A binder for the lysozyme inhibitor LprI-like N-terminal domain-containing protein of Acinetobacter faces a mixed chemical problem. The site combines helices, where hydrophobic side chains lie beside charged ones, with loops rich in polar groups. Covering a greasy surface releases water favourably, but any polar group buried along with it needs a new partner.

The target sequence is: MVIKIMKKSLFLSALFCSGTAFAVCNPNINQTDLNICTMNEYKKADQELNKVYAAYTVKLDHTRKSQVKAVQLNWIKYKDSDCKYEASAYEGGSIQSLILNSCLTKKTKLRTQELKAYLAEENL

The starting binder, a nanobody, is: EVQLVESGGGLVQPGRSLTLSCAASGFTVSNYVMGWYRQAPGKQRELVAAIAGRLTSYADSVKGRFTISRDNAKNSIYLQMNSLRPEDTALYYCAAFSLADIKRYWGQGTQVTVSS

Residues are numbered sequentially along each chain, not by an antibody scheme. All structures and outcomes here are a model's predictions, and none comes from an experiment. Each round makes one or two substitutions in the baseline, the best binder so far, and is judged against it.

Round 1 makes L99F and D101V in CDR3, the binder's third recognition loop. Leu99 rests against the target's Pro27, Leu98 and Ser102, while the backbone of Asp101 hydrogen-bonds to target Lys106. What the pair produces is far weaker predicted binding. The variant cannot be placed reliably on the target. Crowding by the ring or loss of a negative charge near the lysine could each contribute.

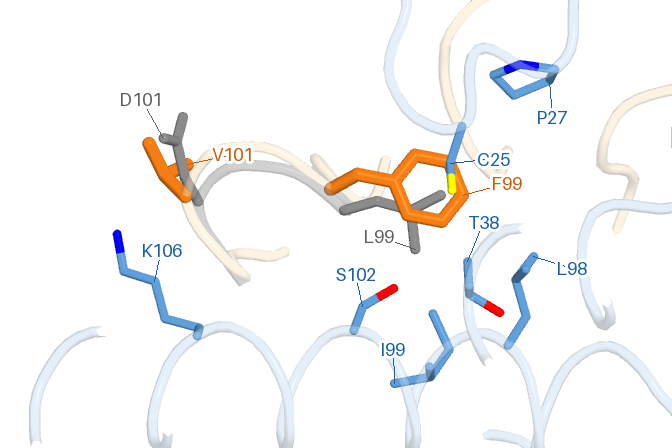
L99F and D101V are shown near target Pro27, Leu98, Ser102 and Lys106, with old side chains gray, new ones orange and target residues blue. Dashes in these pictures mark polar contacts in a single prediction; the text counts only contacts that most of the models share.

Round 2 tries I102F, at a CDR3 isoleucine that lies against target Ser102, Cys103 and Lys106. The modelled complex is likely about as tight as the baseline's. The phenylalanine keeps the serine and lysine contacts and trades Cys103 for target Thr105. The position seems to accept another large hydrophobic residue without profiting from it, and isoleucine stays.

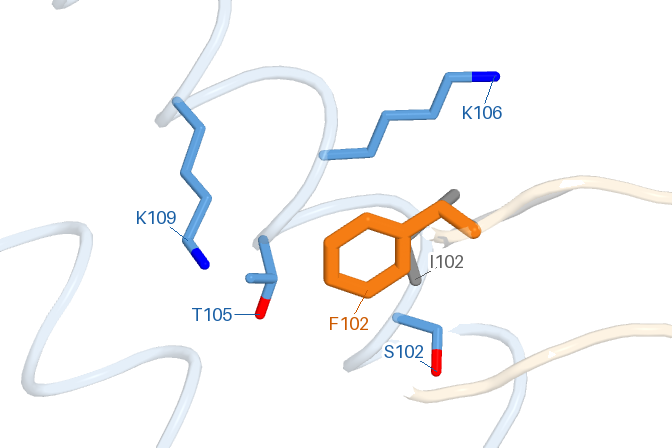
I102F is shown near target Ser102, Thr105 and Lys106, with the old binder laid onto the new pose.

Round 3 moves to CDR2 with A50I and S57T. Binder Ala50 touches target Tyr90, and binder Ser57 touches target Ile95. The thing to know about this pair is that it is predicted to weaken the interaction greatly. No dependable bound structure emerges. Both substitutions add a branch next to the backbone, where there may be little room.

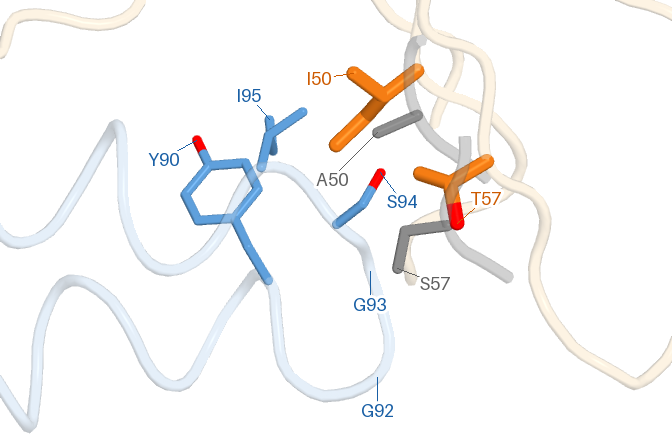
A50I and S57T are shown with target Tyr90, Ser94 and Ile95.

Round 4 combines N31W in CDR1 with R104K in CDR3. Asn31 hydrogen-bonds to target Asn26, and Arg104 forms a salt bridge with target Glu86. If the binder undergoes both changes, its complex is expected to form less readily. The new geometry is uncertain. Tryptophan may be too bulky, or lysine, though still positive, may lack the reach of arginine.

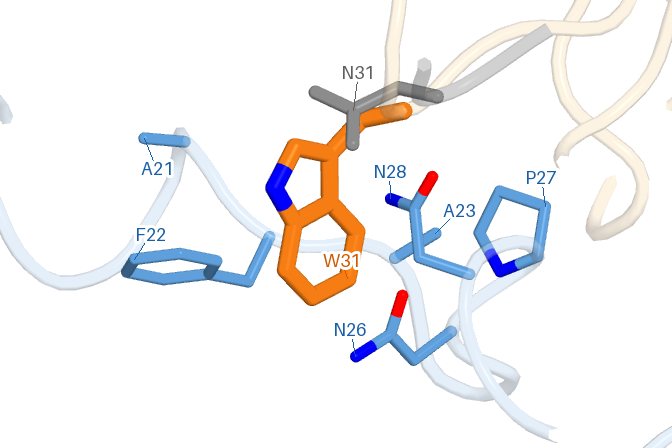
N31W is shown with target Phe22, Asn26, Pro27 and Asn28.

Round 5, still working from the starting binder, makes A52Y in CDR2. Ala52 only grazes target Pro27, Leu34, Ile95 and Leu98. In this variant, interaction with the target is predicted to be favoured. Tyr52 settles against Pro27, Leu34 and Leu98, probably filling a hydrophobic hollow that a methyl group leaves mostly empty.

Neighbouring contacts shift too. Binder Val33 meets target Tyr90, binder Leu55 meets target Gln31, and binder Arg54 hydrogen-bonds to the backbone of target Asn28. Meanwhile binder Ser30 lets go of Asn28, and binder Asn31 loses its hydrogen bond to target Asn26. A52Y joins the baseline.

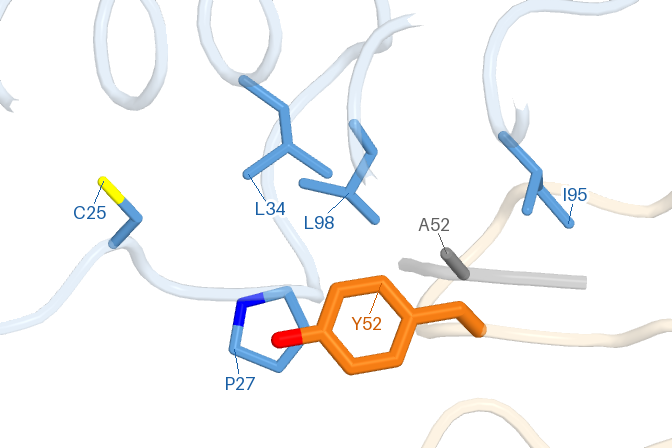
A52Y is shown among target Pro27, Leu34, Ile95 and Leu98.

Round 6 tests D101E in CDR3, where Asp101 now only brushes target Lys106. It would seem that the substitution leaves predicted affinity about where it was. Glu101 makes a backbone hydrogen bond to the lysine and preserves the negative charge, but an added contact need not bring a net gain. The baseline keeps aspartate.

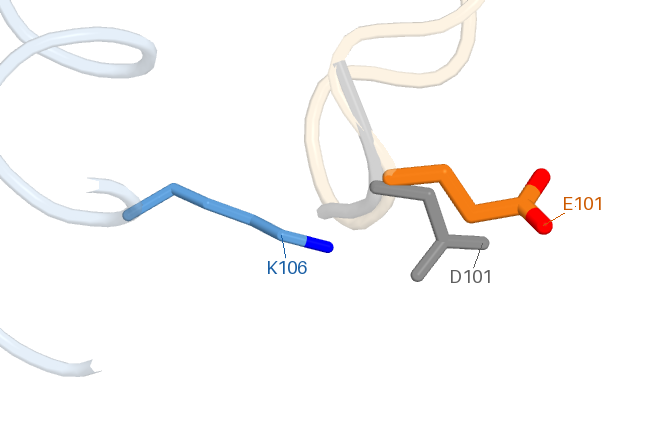
D101E is shown beside target Lys106.

Round 7 pairs that same D101E, near target Lys106, with A50V, at the CDR2 alanine resting on target Tyr90. What this produces is weaker computed binding. Glu101 repeats its backbone bond and Val50 touches target Ile95 as well as Tyr90, but binder Val33 loses its own contact with Tyr90. Since D101E alone is neutral, valine is the likely cause, perhaps because its bulk disturbs the packing around the tyrosine.

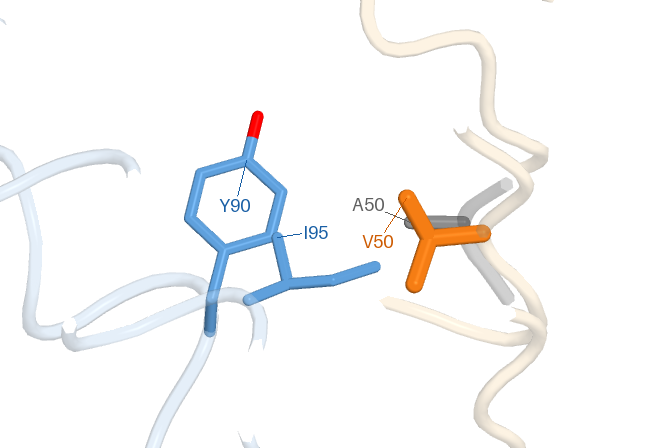
A50V is shown with target Tyr90 and Ile95.

Round 8 makes A100P and R104Y in CDR3. Ala100 scarcely reaches target Lys106, whereas Arg104 pairs with target Glu86 and hydrogen-bonds to target Tyr90. The modelled complex is likely far looser than the baseline's. Pro100 only skims target Phe22 and Lys106, and Tyr104 keeps the bond to Tyr90 but has no salt bridge. The missing charge pair is a plausible cause, though proline may also strain the loop.

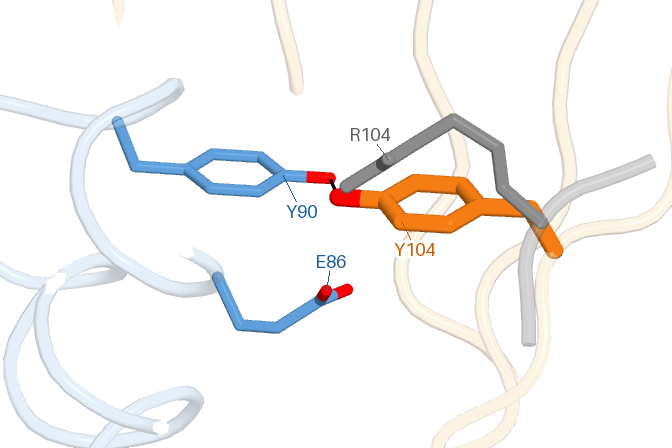
R104Y is shown with target Glu86 and Tyr90.

Round 9 introduces Y52L and S57V in CDR2. Tyr52 lies against target Pro27, Leu34 and Leu98, while Ser57 has only slight contact with target Tyr90 and Ile95. The point to note is that the pair sharply weakens the predicted interaction. Leu52 touches Ile95 in place of the ring's partners, and Val57 leans on Tyr90. Binder Arg54 loses its bond to target Asn28, and binder Phe97 leaves target Glu86. Leucine may fill the hollow poorly, but valine could share the blame.

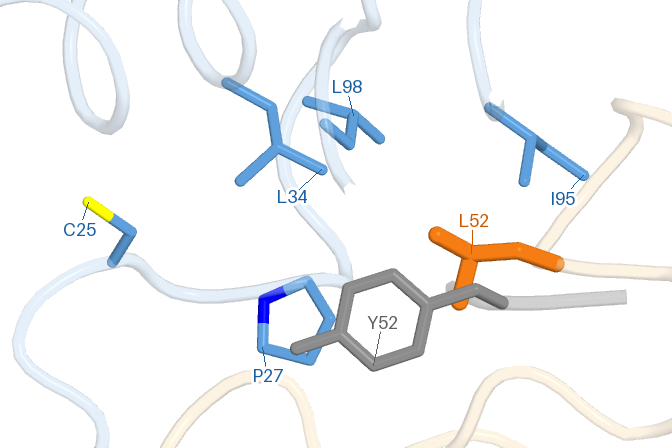
Y52L is shown among target Pro27, Leu34, Ile95 and Leu98.

Round 10 makes D101F alone, at the CDR3 aspartate on the fringe of target Lys106. If the binder takes this substitution, its complex is predicted to form less readily. Phe101 hardly touches the lysine either, so contacts do not explain the result. Because glutamate is tolerated here, a negative charge may help through longer-range attraction.

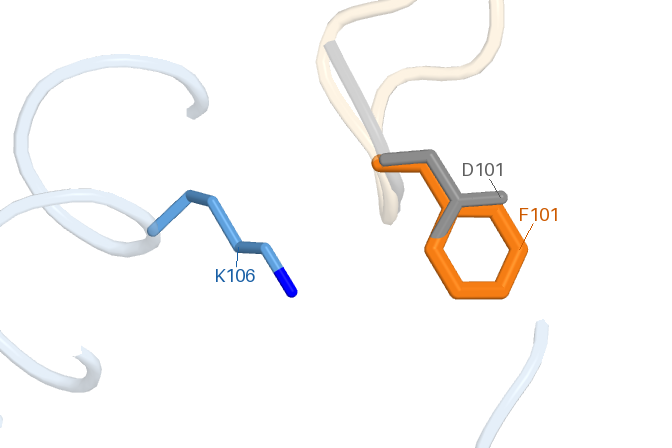
D101F is shown beside target Lys106.

Round 11 combines Y52F and R54F in CDR2. Tyr52 covers target Pro27, Leu34 and Leu98, and Arg54 lies against target Asn28, bonding to its backbone. In this variant, interaction is expected to be disfavoured. Both phenylalanines keep the packing partners, but the hydrogen bond disappears, as phenylalanine has no side-chain donor. That loss may be responsible, although removal of the tyrosine hydroxyl cannot be ruled out.

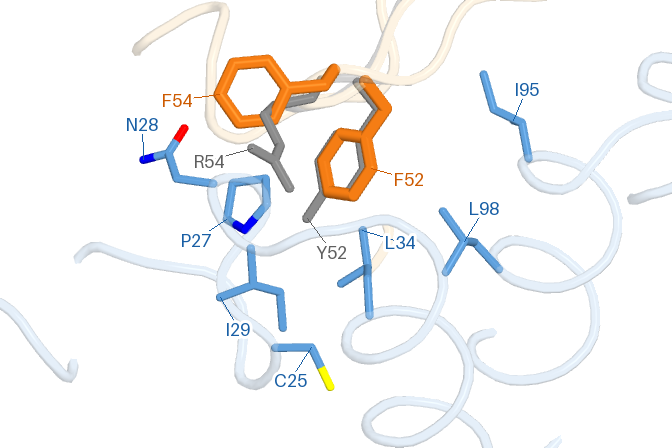
Y52F and R54F are shown with target Pro27, Asn28, Leu34 and Leu98.

Round 12 makes V33L in CDR1 and L99G in CDR3. Val33 contacts target Tyr90, and binder Leu99 now rests on target Ile99 and Ser102. It would seem that the pair leaves computed affinity far lower. The model settles on no trustworthy arrangement. Glycine removes a hydrophobic side chain and may loosen the loop, while the new leucine may crowd Tyr90.

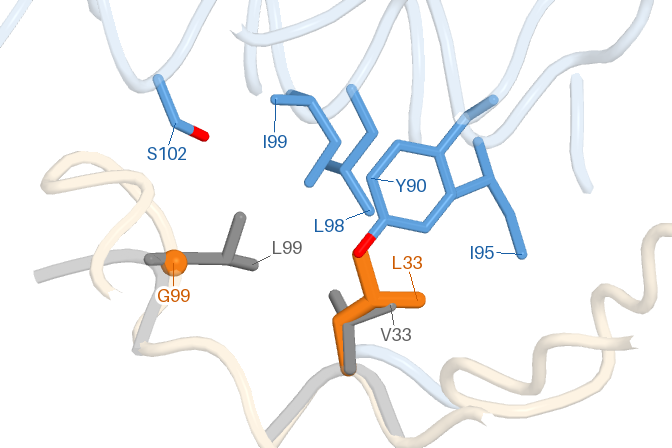
V33L and L99G are shown near target Tyr90, Ile99 and Ser102, with the variant laid onto the earlier design's pose.

Round 13 adds S30T in CDR1 and S57D in CDR2 to the A52Y baseline. Ser30 just grazes target Pro27, as Ser57 does target Tyr90 and Ile95. What these substitutions produce is tighter predicted binding. Thr30 remains peripheral, but Asp57 nestles against target Gly93, Ser94 and Ile95, hydrogen-bonding to the backbone of the latter two and to the Ser94 side chain. A carboxylate suits a loop offering backbone NH groups, so the contacts point to Asp57, though neither change is tested alone. Both are carried forward.

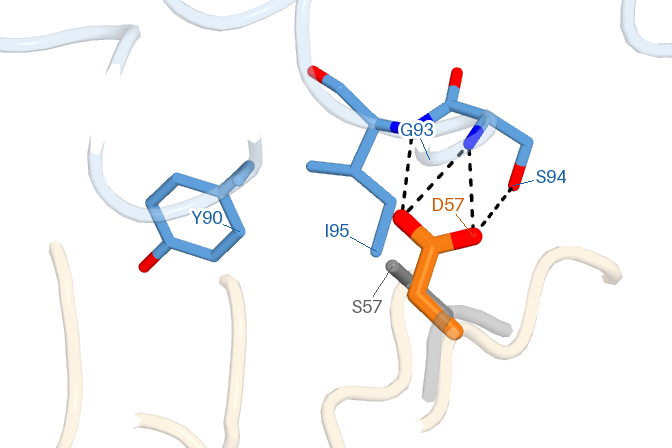
S57D is shown with target Tyr90, Gly93, Ser94 and Ile95.

Round 14 tests R54S in CDR2. Arg54 lies along target Asn28 and Ile29 and bonds to the Asn28 backbone. The modelled complex is likely looser than the baseline's. Ser54 makes only glancing contact with target Pro27 and Ile29. Read with round 11, this suggests that the position benefits from a side chain that is both long and polar.

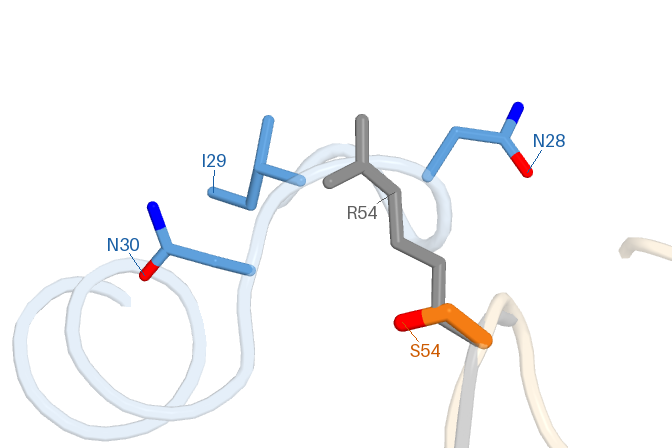
R54S is shown with target Asn28, Ile29 and Asn30.

Round 15 combines D57Q in CDR2 with D101E in CDR3. Asp57 holds the target's Gly93 to Ile95 stretch, and Asp101 barely reaches target Lys106. The thing to know here is that the pair is predicted to strengthen the interaction. Gln57 hydrogen-bonds to the backbone of target Tyr90 as well as Ser94 and Ile95, and lies against Tyr90, Gly93 and Ile95. Binder Thr56 gains a backbone bond to Ser94, although binder Leu55 loses touch with that serine and binder Leu99 with target Ile99.

Glu101 remains marginal and is neutral in round 6, so glutamine is the likelier source of the gain. It is longer than aspartate, and its amide can donate as well as accept hydrogen bonds. Both substitutions enter the baseline.

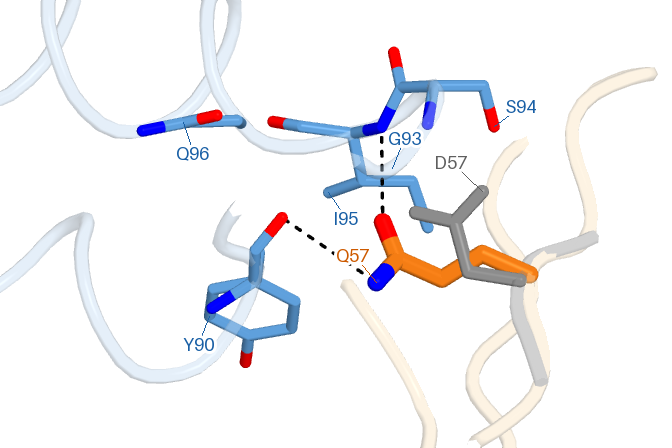
D57Q is shown with target Tyr90, Gly93, Ser94 and Ile95.

Round 16 makes Q57I in CDR2 and I102D in CDR3. Gln57 bonds to the target backbone at Tyr90, Ser94 and Ile95, and binder Ile102 sits against target Glu86, Ser102, Cys103 and Lys106. If the binder undergoes both, its complex is expected to form far less readily. No reliable placement is found. Isoleucine cannot make glutamine's side-chain hydrogen bonds, and aspartate would put a negative charge near Glu86, so either could be costly.

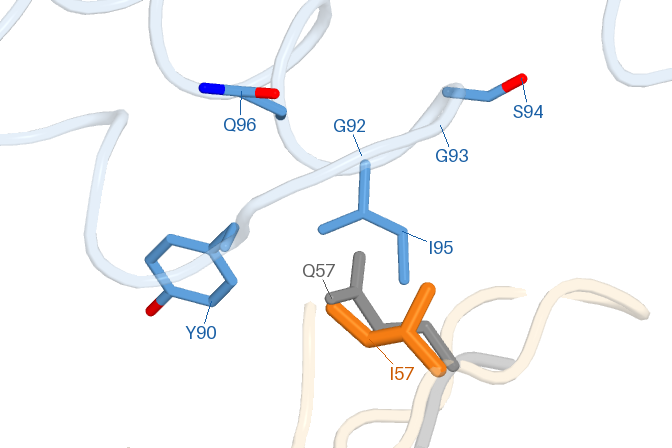
Q57I is shown with target Tyr90, Gly93, Ser94 and Ile95.

Round 17 tries A50E and G53S in CDR2. Ala50 rests on target Tyr90, and Gly53 lightly touches target Pro27 and Asn28. In this variant, interaction is predicted to be strongly disfavoured. The bound structure is too uncertain to read. Glutamate may force bulk and charge into a tight space, in keeping with the other enlargements of Ala50, or the loop may need glycine's backbone freedom. The baseline stands.

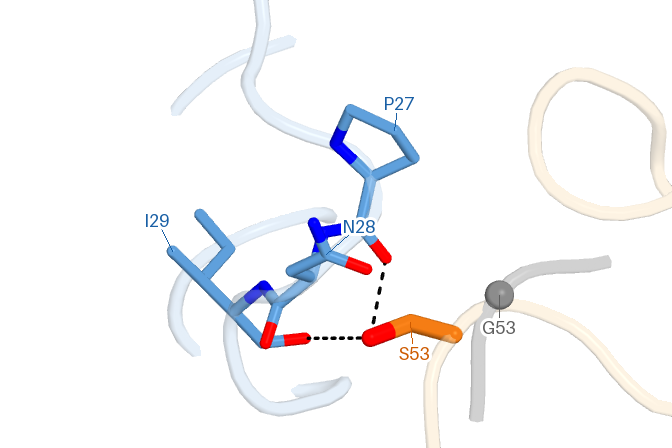
G53S is shown with target Pro27, Asn28 and Ile29.

The best design overall is the one from round 15. It carries S30T, A52Y, S57Q and D101E relative to the start, is predicted to bind far better, and has a confidently modelled interface.

Its sequence is: EVQLVESGGGLVQPGRSLTLSCAASGFTVTNYVMGWYRQAPGKQRELVAAIYGRLTQYADSVKGRFTISRDNAKNSIYLQMNSLRPEDTALYYCAAFSLAEIKRYWGQGTQVTVSS

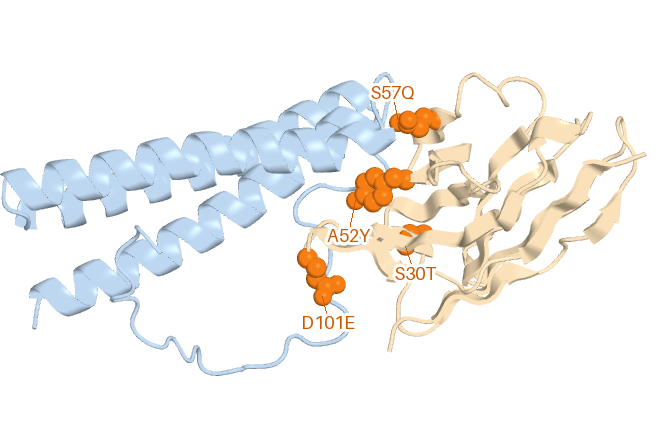
The whole final complex is shown with the target pale blue, the binder pale orange and the side chains that differ from the start as orange spheres.

The predictions favour a binder that fills this target's hydrophobic hollow and gives its exposed backbone polar partners. In CDR2, that means tyrosine at position 52 against target Pro27, Leu34 and Leu98, a long polar arginine at 54 along target Asn28 and Ile29, and a hydrogen-bonding residue at 57, preferably glutamine. Around target Tyr90, they favour a small Ala50, accompanied by the binder's Val33 and its framework residues Tyr37 and Leu47. In CDR3, the favoured binder keeps hydrophobic Phe97, Leu99 and Ile102 on the target's helical surface, an acidic residue at 101, and Arg104 paired with target Glu86.

The clearest things to avoid are serine at binder position 54, phenylalanine at 101 and added bulk at 50. The predictions also caution against threonine, valine or isoleucine at 57, leucine at 52, a negative charge at 102, and replacing Leu99 or Arg104, though those warnings rest on paired substitutions whose effects cannot be separated.